Biochemist: The target is a GyrI-like domain-containing protein from Bacillales: MEILYALSYSIRMMPKGGYTPKDYYEYTVFPLEGIWDLDEEGRKLDYLNKNHFVYQLMIRQPDFVTRELFQRAVESVRAKKKHLPVDTATLESFSDGLCVQMMHHGSYDKEPETFSKMEKYCEEQGLIRIEKSHREIYITDARRTAPEKLKTVLRFKVSK

The starting design is a 73-residue minibinder: QLEKYLGMDVDDEEANELPFIFDDSEPGYEASFSGQYTEELAEYEEELAEENEEGEYPSFSLEAMANGPSNLQ

The predicted pose of the binder on its target:
Amino acid sequence: MEILYALSYSIRMMPKGGYTPKDYYEYTVFPLEGIWDLDEEGRKLDYLNKNHFVYQLMIRQPDFVTRELFQRAVESVRAKKKHLPVDTATLESFSDGLCVQMMHHGSYDKEPETFSKMEKYCEEQGLIRIEKSHREIYITDARRTAPEKLKTVLRFKVSK
Amino acid sequence: QLEKYLGMDVDDEEANELPFIFDDSEPGYEASFSGQYTEELAEYEEELAEENEEGEYPSFSLEAMANGPSNLQ
Repeated sequence: MEILYALSYSIRMMPKGGYTPKDYYEYTVFPLEGIWDLDEEGRKLDYLNKNHFVYQLMIRQPDFVTRELFQRAVESVRAKKKHLPVDTATLESFSDGLCVQMMHHGSYDKEPETFSKMEKYCEEQGLIRIEKSHREIYITDARRTAPEKLKTVLRFKVSK
Repeated sequence: QLEKYLGMDVDDEEANELPFIFDDSEPGYEASFSGQYTEELAEYEEELAEENEEGEYPSFSLEAMANGPSNLQ
């Protein structure tokens, strides 16, 4: 997680360091996101085992960020924080297509209640969930927010 | 800016109580890395978070986040 924030704030602060990227505009660093899934072994179990969770953690970048600009940020962070494995982060293209989403209010361990509402909504709308993985978008800073006040957007892909 | 990419106003408590359909077809770019959850990694991440006393960046508990996911099977 530190890698994503180091890269994102390195890009955000480039103008203060004397380099203004092409087409730069002022923005707020986007929320942390995660895509959660199971590895092959976890999918074979008849219970949910966290030690078989796989994840992709992400922070969206503004439209002016090119692969060249991203690489400049990687080199800058590597020079400043030599022990961070910044090379494990990549700039990836994404779109989720048609999805159902809902804000989850409260602690993470209560997300099943929100997923149940989303699944019921799918049944009511004639939508089919097409992948078992899902995206979480962490709106609140968990360090500064009591568990009962957390806000997390939950999203999964659907088809008609 | 964020509302465009979520299709919702995160501060509108009334709108935030219901599921809805969202079409995320416009491509975007993310800084990304992937991993496998382990209890050892979660303990390591907690130790790093304790050392981030100045709050330079937002901080999250990987262990706590991993308590959320469900319906993956």

Where do they meet?

Structural biologist: Two binder strands pair with target strands, one around target C99 and Q101, the other along Y55 to Q61 and T90 to F94. The binder's later loops and helices lie against the target's first helix and the surface around its W36, F53 and Y108. All structures and binding outcomes here are computed, and none has been measured.

Biochemist: Each round modifies the best design so far and is compared with it. What does E56I+P58D do?

Structural biologist: It is predicted to bind much more weakly, with no reliable pose. In this binder loop, E56 forms a salt bridge with target K81, and P58 rests on target Y5 and D141. Isoleucine cannot pair with lysine, and aspartate could repel D141, so either may be responsible.

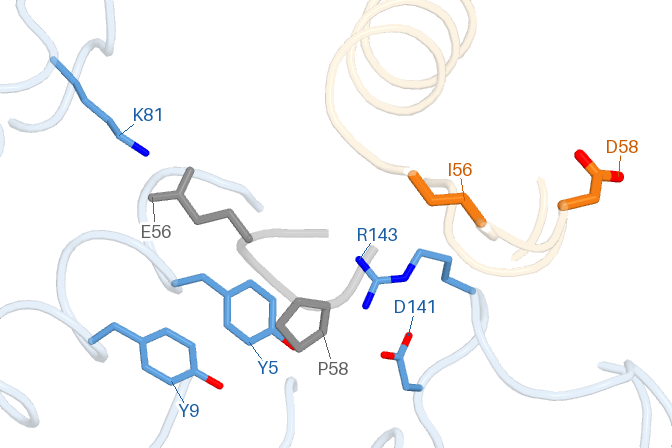
P58D and E56I overlaid on the earlier pose near target Y5, K81 and D141, with old side chains gray, new ones orange and target residues blue. In every panel, a dashed line is a polar contact in that particular model; the text goes by what most predictions agree on, which may be fewer bonds.

Biochemist: And Y57L+G68K?

Structural biologist: Predicted binding is weaker. The binder's loop residue Y57 spans target E2, Y5, A6 and Y9; leucine keeps only Y9, adding a backbone hydrogen bond to target R144. Binder K68 gains a salt bridge to target E136 and packing on W36 and F53, but perhaps that cannot offset the lost ring or the crowding of a glycine site.

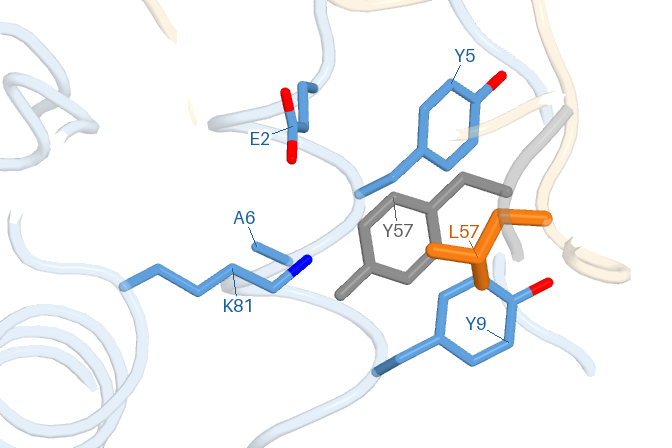
Y57L beside target E2, Y5, A6 and Y9.

Biochemist: What about N16I+S25Q?

Structural biologist: This pair is predicted to bind more weakly. In the binder's loops, N16 leans on target M103, which isoleucine only grazes, while position 25 stays peripheral. Binder D24 also loses a backbone pairing with target D96, so the neighboring strand may be disturbed.

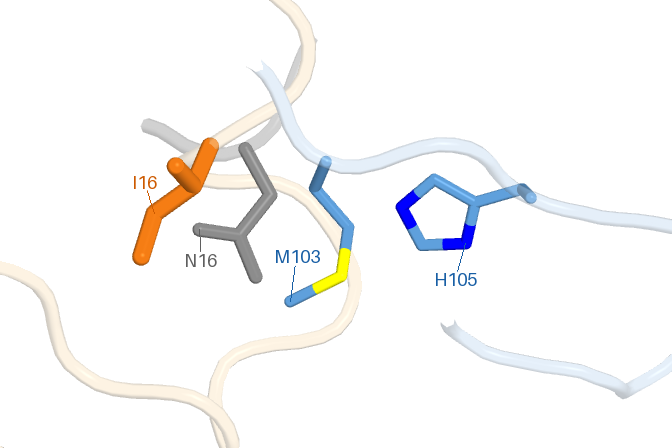
N16I near target M103 and H105.

Biochemist: How does E45K+F60M fare?

Structural biologist: Predicted binding is far weaker, and the pose is uncertain. The binder's helical E45 hardly reaches target M1, whereas its loop residue F60 nestles among target M1, Y5, L32, Y138 and A142. Flexible methionine may fill that space poorly, though the charge reversal could also contribute.

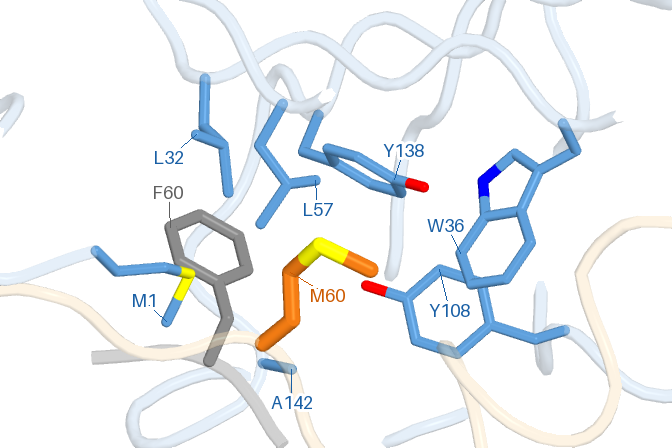
F60M among target M1, L32, Y138 and A142.

Biochemist: And F20V+P58V?

Structural biologist: It is predicted to bind much more weakly, without a dependable pose. Binder F20 pairs its backbone with target Q101 and packs against it; valine offers less surface. Both variants replacing binder P58 lose the pose, hinting that proline shapes its loop, but neither isolates it.

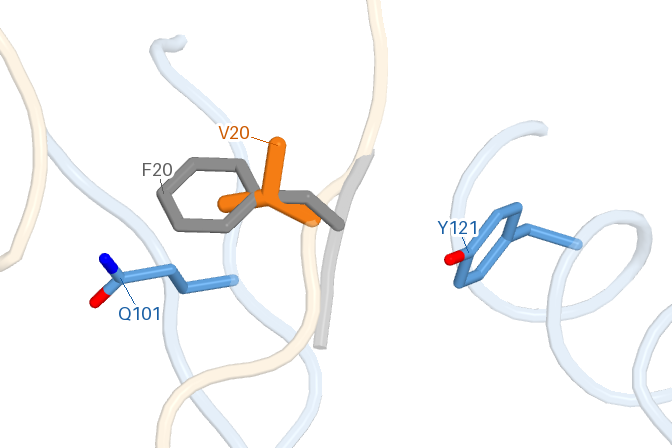
F20V near target Q101 and Y121.

Biochemist: What happens with A31L+L72K?

Structural biologist: The prediction is much weaker binding. On the binder's second strand, L31 keeps alanine's contacts and also reaches target L7 and S8, possibly a squeeze. In the tail, L72 lies against target D37, L38, L48 and F53, and lysine abandons that largely hydrophobic patch, a plausible cost.

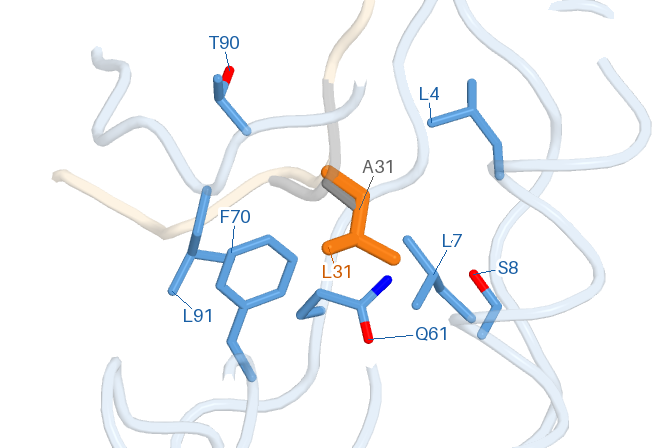
A31L among target L7, S8, Q61 and F70.

Biochemist: And Y5D+M65V?

Structural biologist: That design is predicted to bind far more weakly. In the binder's first helix, aspartate gains a salt bridge to target R60 but loses tyrosine's packing on target F30. In its third helix, valine retains target W36, Y108 and Y138 but no longer reaches M1. Both substitutions shed nonpolar surface, which may explain the drop.

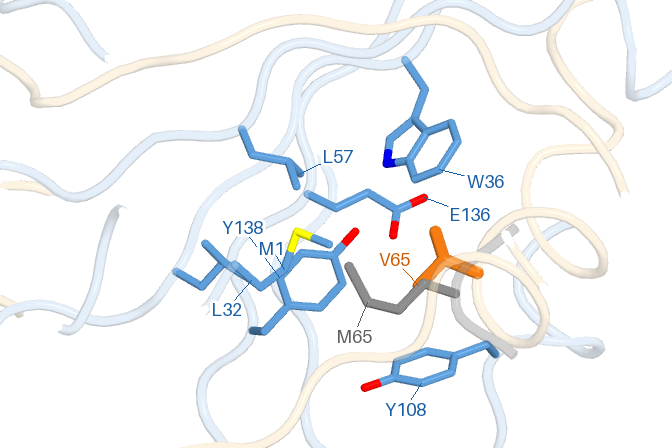
M65V among target M1, W36, Y108 and Y138.

Biochemist: What does E30F+P69A do?

Structural biologist: It is predicted to bind more tightly and becomes the best design so far. The binder's strand residue E30 has a salt bridge to target R135, but sits near the like charge of target E33. Phenylalanine removes both interactions while still packing on target M58, I59, R60 and F94, which probably suit an uncharged neighbor. Binder A69 keeps target W36 but loses F53 and H134, and binder L72 now touches W36. Neither substitution can take sole credit.

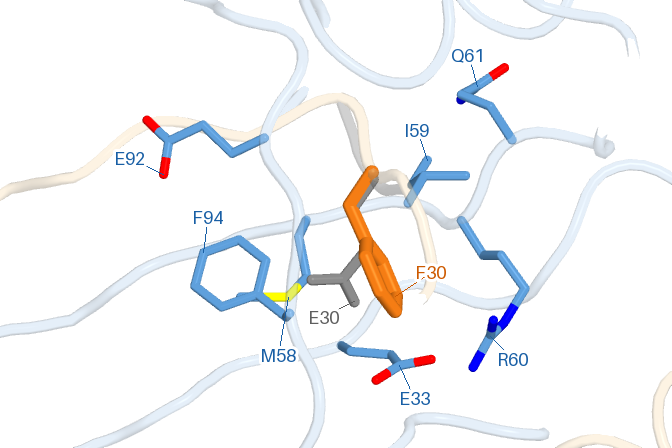
E30F near target E33, M58, R60 and F94.

Biochemist: From there, F30W+G68H?

Structural biologist: Predicted binding falls sharply. Binder W30 keeps the same partners, and helical H68 adds packing on target Y108 and E111, so those contacts do not explain it. Tryptophan may be too large, or position 68 may need glycine, since both its replacements occur in weaker predicted binders.

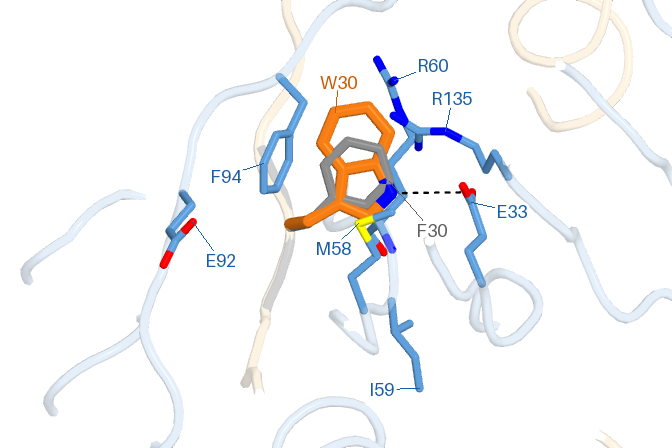
F30W beside target M58, R60 and F94.

Biochemist: And I21M alone?

Structural biologist: Predicted binding is about the same. On the binder's first strand, methionine keeps target L98 and L127 and trades Y121 for K160. Either hydrophobic side chain seems adequate, and I21 stays.

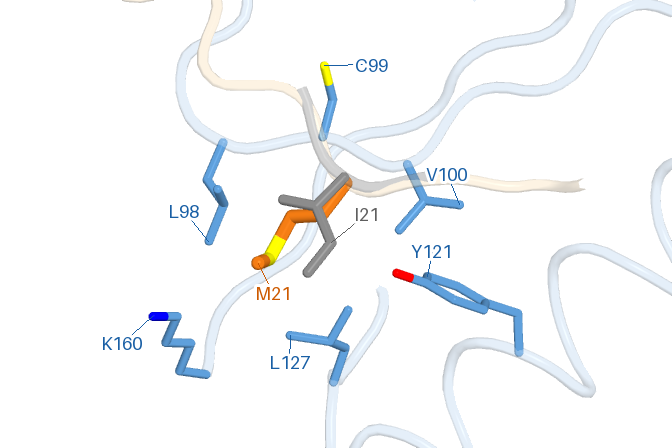
I21M near target L98, Y121, L127 and K160.

Biochemist: What about F30Y+F33M?

Structural biologist: It is predicted to bind about as tightly, and is not kept. Binder Y30 adds hydrogen bonds to target R60 and R135. Further along the strand, M33 gives up packing on target M1, Y55 and L57 for I3, T88 and A89, retaining L4. The effects may be small or may cancel.

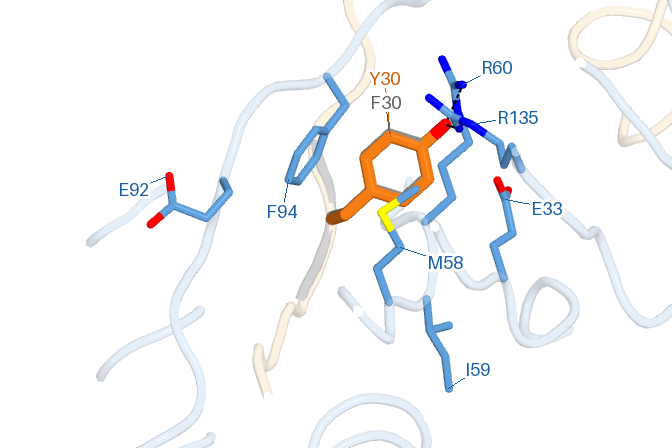
F30Y near target R60, F94 and R135.

Biochemist: And F33I?

Structural biologist: The prediction is essentially unchanged, so binder F33 stays. Isoleucine packs on target I3, L4 and A89 and preserves the backbone pairing with L57. An aromatic ring appears unnecessary here.

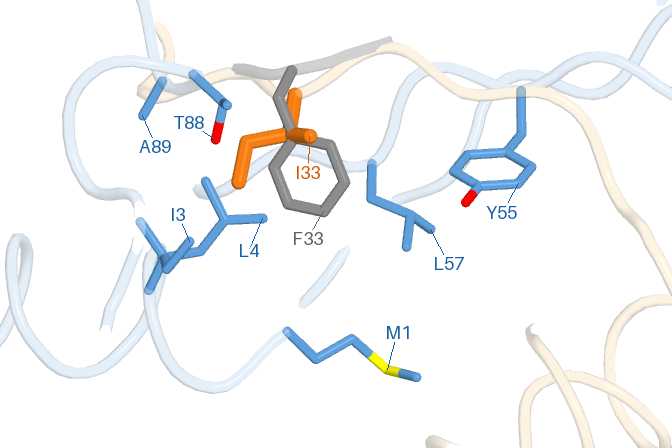
F33I among target I3, L4, L57 and A89.

Biochemist: How about G35A?

Structural biologist: This is predicted to bind more tightly and is carried forward. Binder position 35 keeps its backbone pairing with target Y55, and the new methyl group packs on that residue, as binder Y37 now does too. Alanine probably fills a small gap and may steady the strand, being less flexible than glycine.

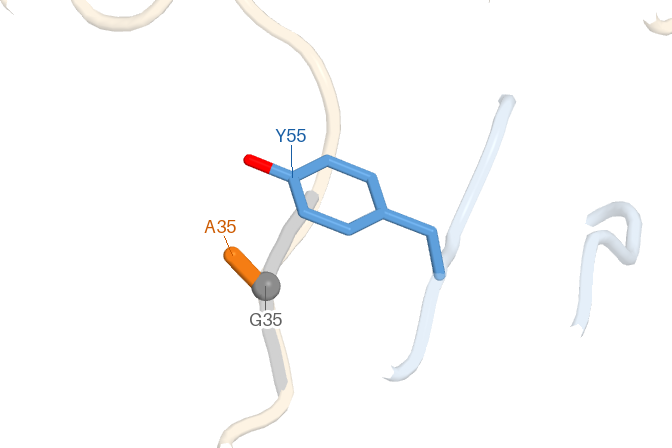
G35A beside target Y55.

Biochemist: And L41R+E51H?

Structural biologist: Predicted binding tightens, making this the best design so far. Both lie in the binder's second helix. L41 only brushes target Y55 at this stage, whereas arginine hydrogen-bonds to it. E51 has no consistent partner, whereas histidine packs on target H83. Either new contact could help.

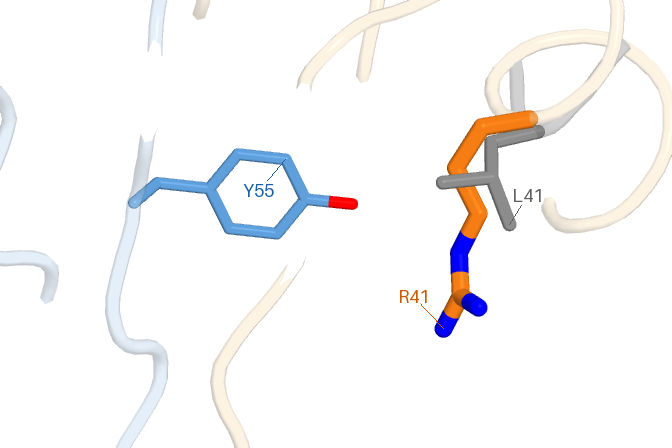
L41R beside target Y55.

Biochemist: What does A35I+Y37S do?

Structural biologist: It is predicted to bind much more weakly. Binder I35 keeps alanine's contacts, but S37, just past the strand, loses tyrosine's packing on target K50, F53 and Y55 and its backbone pairing with F53. That loss is the likelier cause, though isoleucine could also crowd the site.

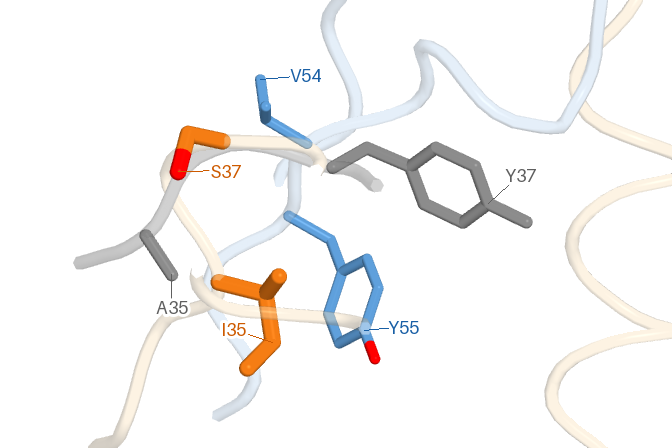
Y37S and A35I near target V54 and Y55, with the old binder overlaid on the new pose.

Biochemist: And Q36K+H51E?

Structural biologist: Predicted binding holds level, and neither is adopted. The binder's strand position 36 exchanges a hydrogen bond to target N51's backbone for a salt bridge with target D39, while E51 largely leaves target H83. So binder H51 may be dispensable, unless the lysine compensates.

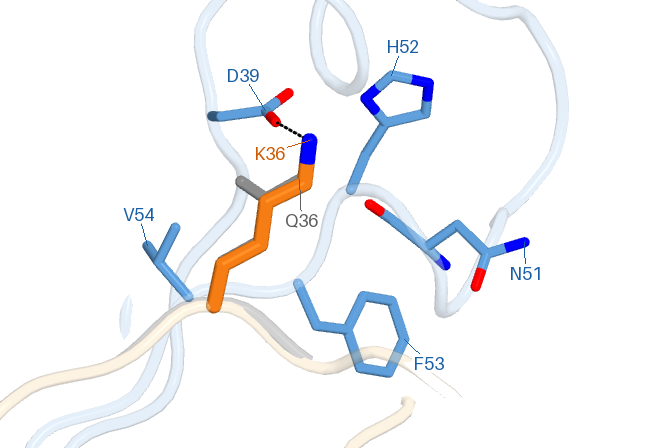
Q36K near target D39, N51 and V54.

Biochemist: What about F22V?

Structural biologist: It is predicted to bind more weakly. Valine preserves the binder strand's backbone pairing with target C99 and still touches Q101, but loses packing on C99 and R155. The ring's broad face probably matters, since this substitution comes alone.

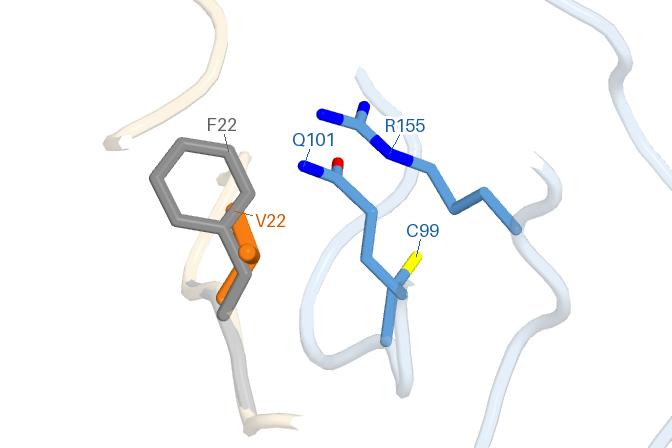
F22V beside target C99, Q101 and R155.

Biochemist: And E17I+E26Q?

Structural biologist: Predicted binding barely moves, so neither stays. Before and after, these binder loop positions only skim the target, 17 at M102 and 26 at F94 and S95, which likely explains the indifference.

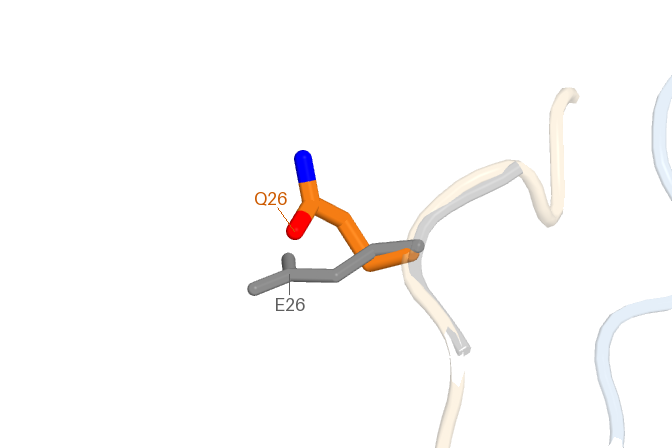
E26Q, with no target residue near enough to be drawn.

Biochemist: How does F30L fare?

Structural biologist: It is predicted to bind about equally well, and binder F30 remains. Leucine retains the packing on target M58, I59, R60 and F94 and the backbone pairing with E92, suggesting that nonpolar bulk suffices.

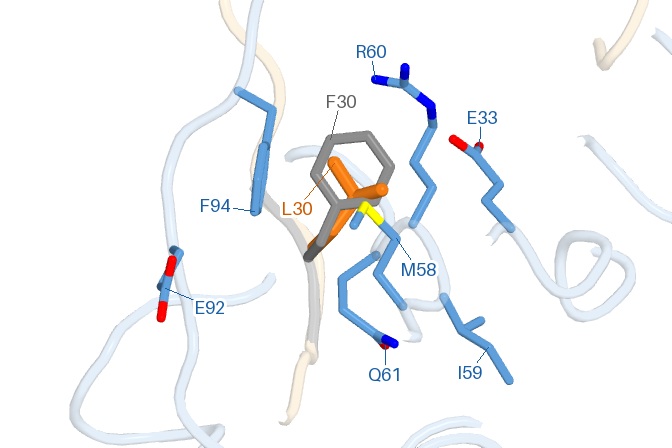
F30L among target M58, I59, R60 and F94.

Biochemist: Which design is best overall?

Structural biologist: The one carrying E30F+G35A+L41R+E51H+P69A, predicted to bind far more tightly than the start, with a confidently modelled interface: QLEKYLGMDVDDEEANELPFIFDDSEPGYFASFSAQYTEERAEYEEELAEHNEEGEYPSFSLEAMANGASNLQ

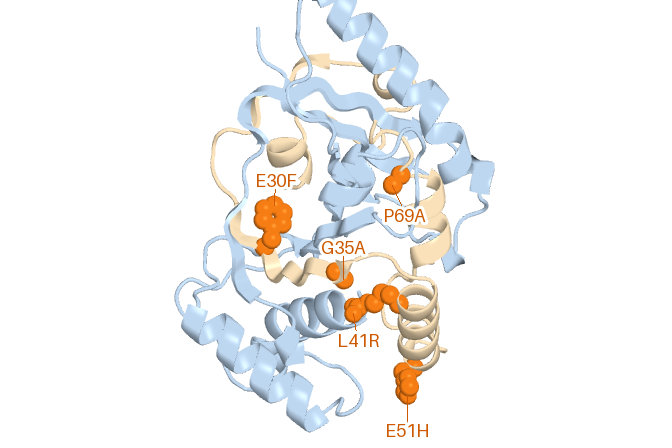
The whole final complex, with the target pale blue, the binder pale orange and side chains differing from the start as orange spheres.

Biochemist: So what does this target want from a binder?

Structural biologist: The predictions favor paired strands backed by well-fitted hydrophobic side chains. The clearest single-substitution evidence supports phenylalanine over valine at binder 22, against target C99 and R155, and alanine over glycine at binder 35, against target Y55. Binder 30 accepts phenylalanine, leucine or apparently tyrosine, while 21 and 33 tolerate other hydrophobic residues.

Paired substitutions argue more tentatively for keeping the binder's aromatic Y5, F20, Y37, Y57 and F60, its nonpolar M65 and L72, and P58, along with arginine at 41 to hydrogen-bond with target Y55. The predictions discourage shrinking those packed side chains, putting charges on hydrophobic patches, or enlarging binder A31 and G68, and a new salt bridge does not reliably make up for lost packing.